User: The target is pyruvate kinase from Sphingomonas segetis.

Target sequence: MHGDRSHFTVTRPDPTTADALAESAKNIAATVTAAAIICFTSSGSTARRVARERPSVPLLVLTPKIETARRLGLLWGTHAVHTRDVESFEDMVAKAKRMALRHNIAKAGDRVIIIAGVPFRTPGSTNVLHVVRVTGDELKGYSH

Starting minibinder: MSEREKVFKLFLKLVDKILKQALKAGKMSEKEAKKYRKKAEKAMKKADKAGGIDDLIFIFSLPLF

Predicted starting complex, target first:
Amino acid sequence: MHGDRSHFTVTRPDPTTADALAESAKNIAATVTAAAIICFTSSGSTARRVARERPSVPLLVLTPKIETARRLGLLWGTHAVHTRDVESFEDMVAKAKRMALRHNIAKAGDRVIIIAGVPFRTPGSTNVLHVVRVTGDELKGYSH
Amino acid sequence: MSEREKVFKLFLKLVDKILKQALKAGKMSEKEAKKYRKKAEKAMKKADKAGGIDDLIFIFSLPLF
Repeated sequence: MHGDRSHFTVTRPDPTTADALAESAKNIAATVTAAAIICFTSSGSTARRVARERPSVPLLVLTPKIETARRLGLLWGTHAVHTRDVESFEDMVAKAKRMALRHNIAKAGDRVIIIAGVPFRTPGSTNVLHVVRVTGDELKGYSH
Repeated sequence: MSEREKVFKLFLKLVDKILKQALKAGKMSEKEAKKYRKKAEKAMKKADKAGGIDDLIFIFSLPLF
């Protein structure tokens, strides 16, 4: 019980839970003046829920499905990027930071809000909300 | 109200929404919800001492019973 993380368990994801996370992502992003909300999604459902909230900050969508990236590219205020799937929570956070820097959505010192579903490859799940700071060093490990 | 206090309030509001949904669905007793709410509050105060809001992670996963 020495965790620095809040842990809350529900029997299965509820659509109203995903809506609550999307609303909270918008409100927290405004409060901390986040550079972006970053959404990992396979189906695009999480991204659509966040976009519906009309956040005041850009929405960066990372998806392993090219079809999802193409469809989401049509949404206002949305940057959709096709990328390899992530293998772990740490991989997801690192990729979110790197892509925000690479696409000039965030710069060193900015905060970003990550919204996603774990475990990965669980369709329709939205259950992670993470506030994280981008340091700028994230690109050094992935140059060329 | 500080940026930090505003963020903690928003996270607790999210926890309260999720607990309300779980109570309504019959998936959690009021006693369990109250206990979890205090746990979330305690975790946020601990995160505040450790470094503030930059490491806050909320993971809402399926129960293992």

All structures and binding effects here are computed, not measured.

Is the interaction likely to be reinforced by K46W+I57W? The binder's K46, in helix 2, makes no steady contact, while its strand residue I57 rests against target F89 and H130.

Reply: No, it is predicted to stay about the same, so the starting design remains the template. W57 meets the same partners and W46 has none, suggesting the extra bulk adds little.

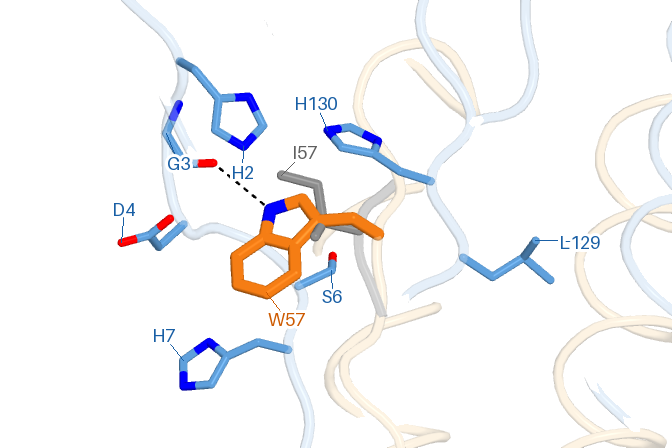
I57W near target L129 and H130, with the old side chain gray, the new one orange and target residues blue. In every panel, a dashed line is a polar contact in that particular model; some don't hold up in repeat predictions, and the text doesn't count them.

User: How's binding affected by L10K? L10, in helix 1, lies against target N27 and I28.

Reply: Negatively, the model predicts. No reliable bound structure emerges, but a charge probably suits the nonpolar target I28 poorly.

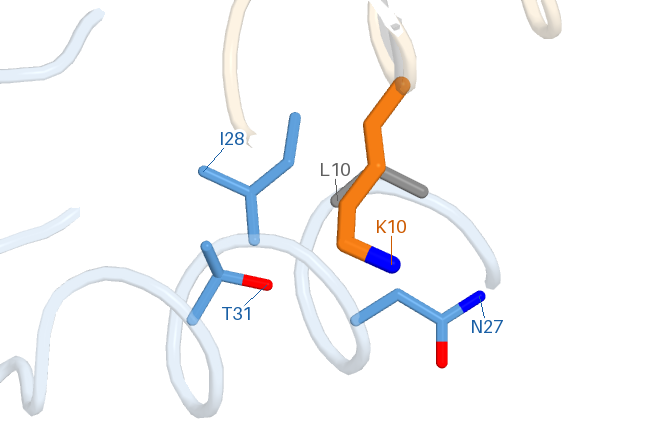
L10K beside target N27, I28 and T31.

User: Does L19F+I53E strengthen the binder's hold? L19, in helix 1, has no steady partner, and loop residue I53 touches target V32 and R111.

Reply: No, predicted binding gets weaker. The binder's placement is uncertain. Losing nonpolar contact at position 53 may matter, though L19F could contribute.

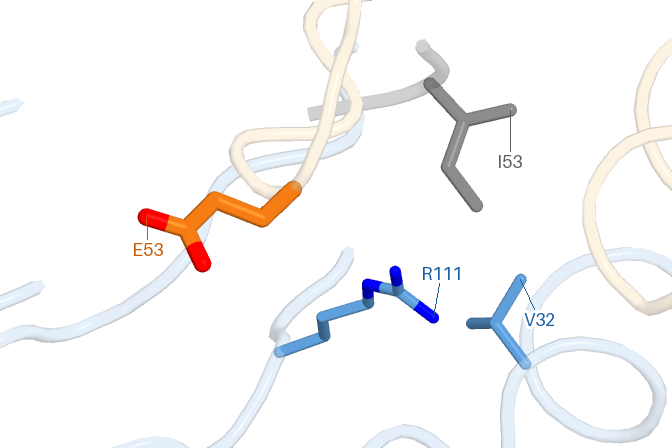
I53E overlaid on the template's pose, near target V32 and R111.

User: Is L14K+A47L+D54E likely to reinforce the interaction? L14, in helix 1, sits against target A20, L21 and S24. A47, in helix 2, lacks steady contacts, and loop residue D54 forms salt bridges with target R111 and R133.

Reply: No, it is predicted to be badly undermined, with no dependable pose. Burying lysine or lengthening the acidic side chain could each be responsible.

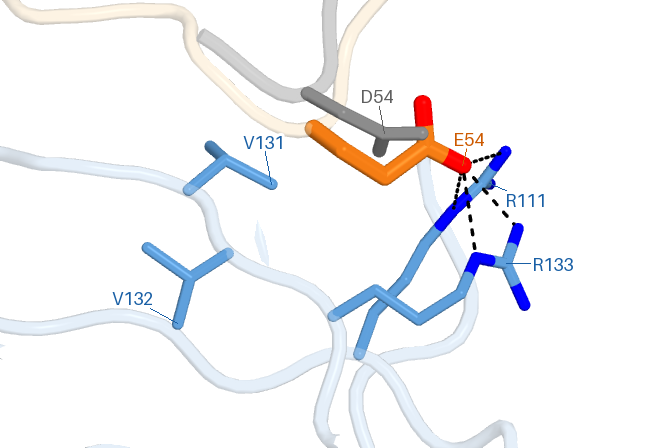
D54E near target R111 and R133.

User: How's binding affected by L56M+F60G? These loop residues flank the strand and hydrogen-bond through their backbones, L56 to target H130 and V131, F60 to target N127.

Reply: Positively, by prediction, and this variant becomes the template. Those bonds persist, while binder Q21 loses its hydrogen bond to target T16. The contacts don't explain the gain.

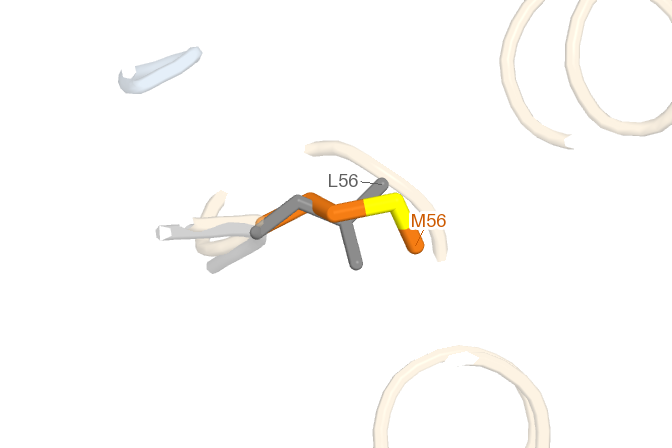
L56M, with no target residue close enough to draw.

User: Does L14I strengthen the hold? L14 nestles against target A20, L21 and S24.

Reply: No, modelled binding weakens. Of those partners, I14 keeps only S24. Branching nearer the backbone probably spoils the fit, even though the residue stays hydrophobic.

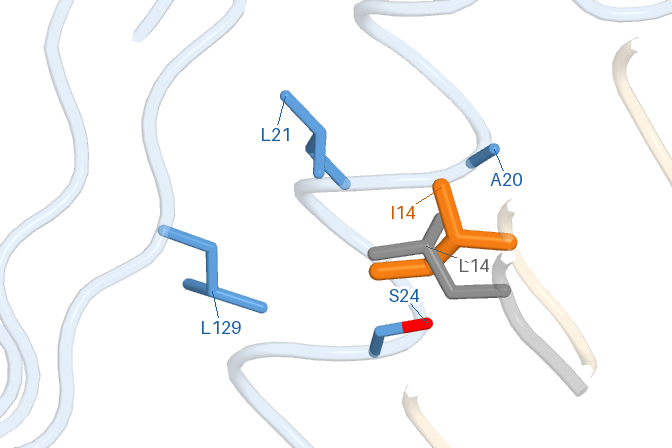
L14I beside target A20, L21 and S24.

User: Is the interaction likely to be reinforced by I18K? I18, in helix 1, contacts target T17.

Reply: No, it is expected to be severely undermined. The model cannot place the binder reliably, perhaps because a charge is hard to accommodate against the target helix.

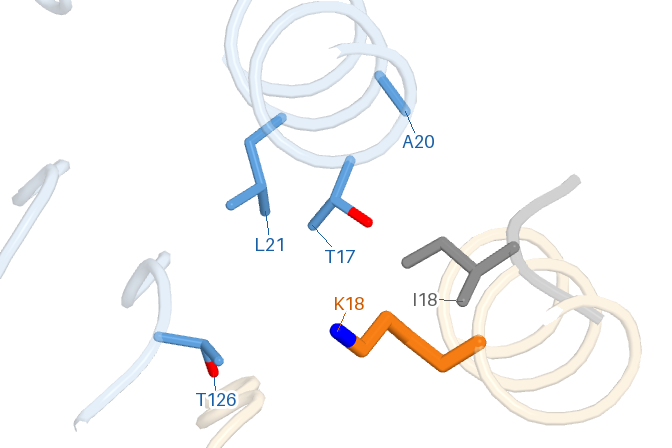
I18K near target T17, A20 and L21.

User: How's binding affected by L10Q+I18Y+M56T? L10 touches target N27 and I28, I18 meets target T17, and M56's backbone bonds to target H130 and V131.

Reply: Very negatively, in the prediction. Q10 hydrogen-bonds to target S24 and still touches target I28, and T56 keeps the backbone bonds. However, Y18 has no steady partner and binder Q21 leaves target T16, so that end of helix 1 may sit less snugly.

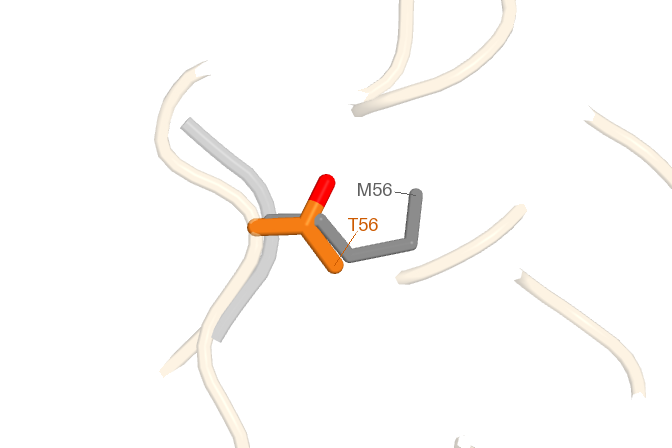
M56T, with no target residue within drawing range.

User: Does I53W strengthen the hold? In this template, I53 leans on target R111.

Reply: No, predicted binding gets much weaker. W53 only grazes target V32 and R111, suggesting that its large ring cannot settle where isoleucine fits.

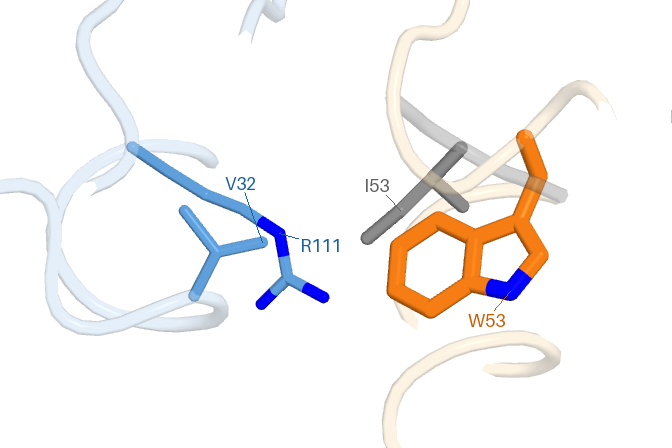
I53W beside target V32 and R111.

User: Is D54F+L62V likely to reinforce the interaction? D54 pairs with target R111 and R133, while loop residue L62 brushes target F8.

Reply: No, a large loss is predicted. F54 only skims target H130 and V131, V62 has no steady contact, and binder I53 and I59 lose their packing. Removing both salt bridges is the likeliest cause, though it isn't isolated.

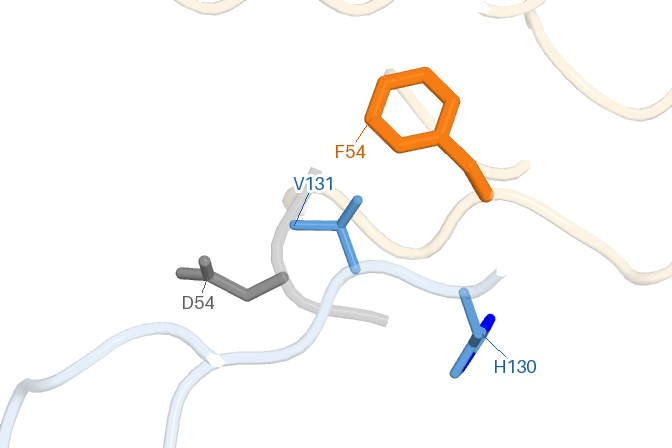
D54F near target H130 and V131, with the old binder overlaid on the new pose.

User: How's binding affected by F11S+K17E+S61M? In helix 1, F11 contacts target I28, L129 and V131, and K17 forms a salt bridge with target E23. Loop residue S61 touches target V10 and hydrogen-bonds to target N127.

Reply: Very negatively, the model predicts, and it finds no trustworthy pose. Stripping an aromatic anchor, bringing like charges together and removing a hydroxyl could all contribute.

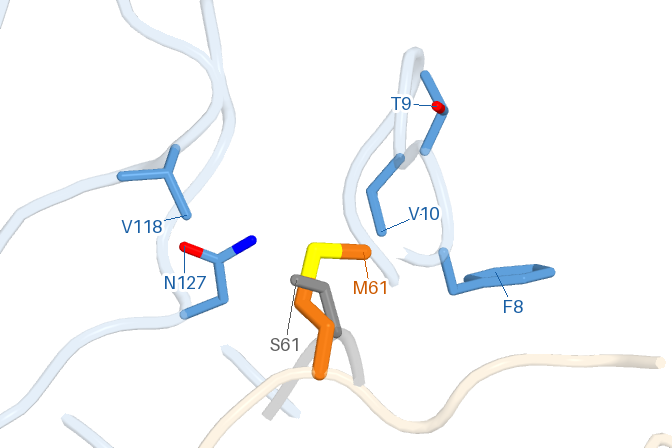
S61M overlaid on the template's pose, near target V10 and N127.

User: Does L10R+L14V strengthen the hold? Together these leucines cover target A20, L21, S24, N27 and I28.

Reply: No, computed binding is far weaker, and the placement is unresolved. As L10K and L14I suggest, both the charge and the branching near the backbone probably hurt.

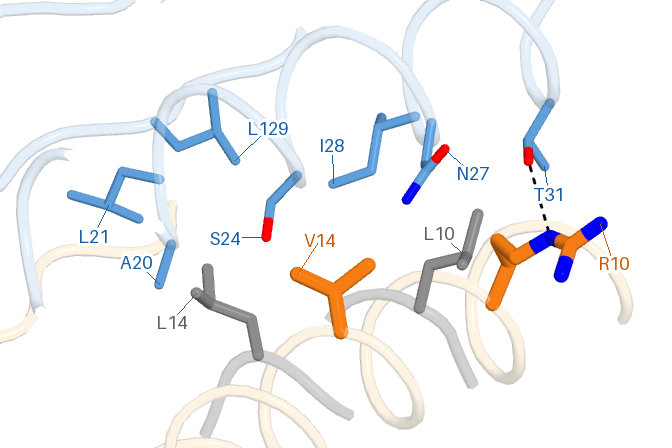
L10R+L14V facing target A20, L21, S24, N27 and I28.

User: Is the interaction likely to be reinforced by D55Y+F58M+L62N? Loop residue D55 grazes target H130 and V131, strand residue F58 pairs backbones with target L129, and L62 brushes target F8.

Reply: No, it is predicted to be undermined. The binder shifts, and M58 meets target F8 and V10 instead of bonding to target L129. Y55 stays marginal, and N62 just reaches target R12. Disturbed strand pairing may explain the loss.

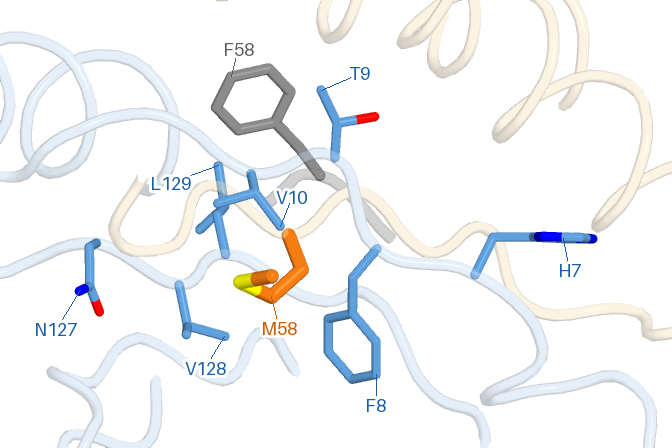
F58M near target F8, V10 and L129.

User: How's binding affected by D55S alone? D55 has only faint contact with target H130 and V131.

Reply: Very positively, by prediction, making this the template. S55 touches them just as lightly. Binder L10 gains target T31 and binder F58 gains target N127, while binder I18 loses target T17. A small, neutral residue may let the loop settle better, but its own contacts don't explain the improvement.

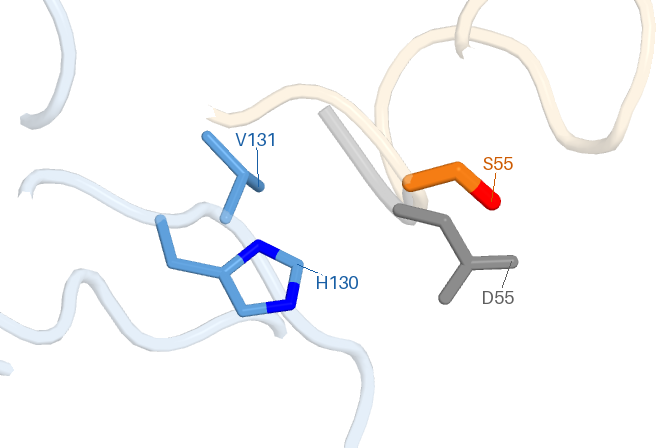
D55S beside target H130 and V131.

User: Does K20A+I57V+I59Y strengthen the hold? K20, in helix 1, has no steady partner. On the strand, I57 touches target F89 and H130, and I59 touches target V128.

Reply: No, predicted binding weakens. V57 keeps its partners and Y59 adds target F89, but the pose shifts and binder D54 stops packing against target R133. The reshaped strand may seat less well.

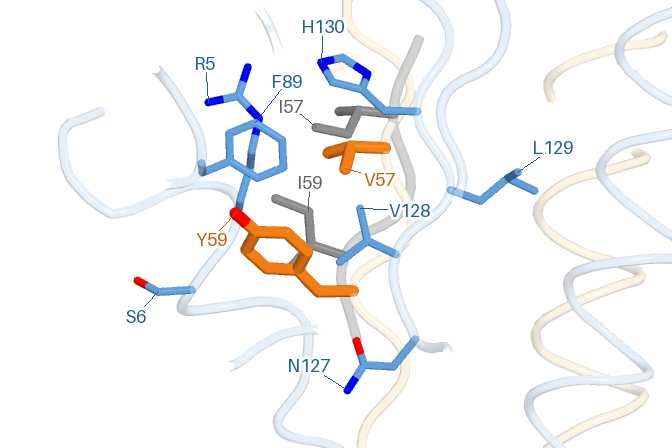
I57V+I59Y near target F89, V128 and H130.

User: Is K6R+S29T+L64Y likely to reinforce the interaction? K6, in helix 1, rests on target T31. In the loops, S29 lacks steady contacts and L64 grazes target D14.

Reply: Yes, it is predicted to be reinforced, and this becomes the template. R6 keeps target T31, while T29 and Y64 have no steady partners. Binder I18 regains target T17, binder F65 forms a backbone hydrogen bond to target N127, and binder E3 loses target V32. The benefit may be indirect, and no single mutation can be credited.

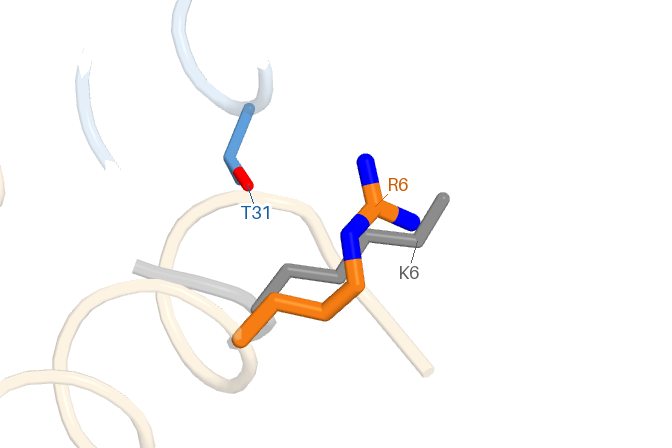
K6R beside target T31.

User: Which design comes out best overall?

Reply: The one carrying K6R+S29T+D55S+L56M+F60G+L64Y. It is predicted to bind far better than the start, with a confidently modelled interface.

Final sequence: MSERERVFKLFLKLVDKILKQALKAGKMTEKEAKKYRKKAEKAMKKADKAGGIDSMIFIGSLPYF

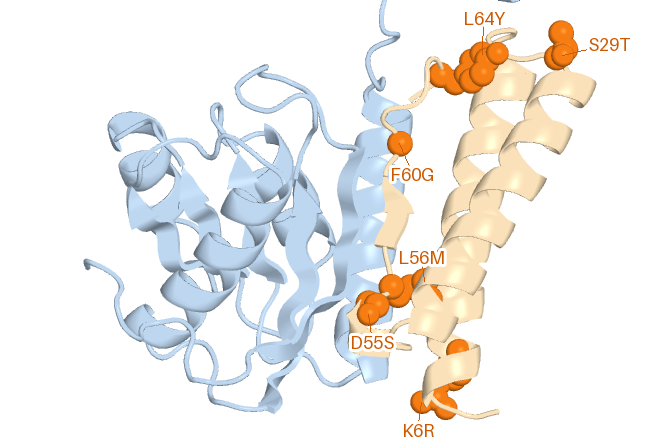
The final complex, with the target pale blue, the binder pale orange and mutated side chains as orange spheres.

User: What does this target want from a binder?

Reply: The predictions favor a helix with a nonpolar face: L10 against target N27, I28 and T31, F11 against target I28, L129 and V131, L14 against target A20, L21 and S24, and I18 near target T17. Complementary charges surround it, with binder E3 and D54 pairing with target R111, D54 also with target R133, and binder K17 and K27 with target E23 and D14 respectively.

They also favor backbone pairing of binder positions 56, 58 and 60 with target V131, L129 and N127, supported by hydrophobic I57, F58 and I59 on the binder. Serine at 55 gives the clearest single gain, and M56 with G60 helps as a pair.

They argue against lysine at binder positions 10 or 18, isoleucine at 14 and tryptophan at 53. Less certainly, since those mutations come in combinations, they also discourage replacing binder F11, K17, D54 or F58.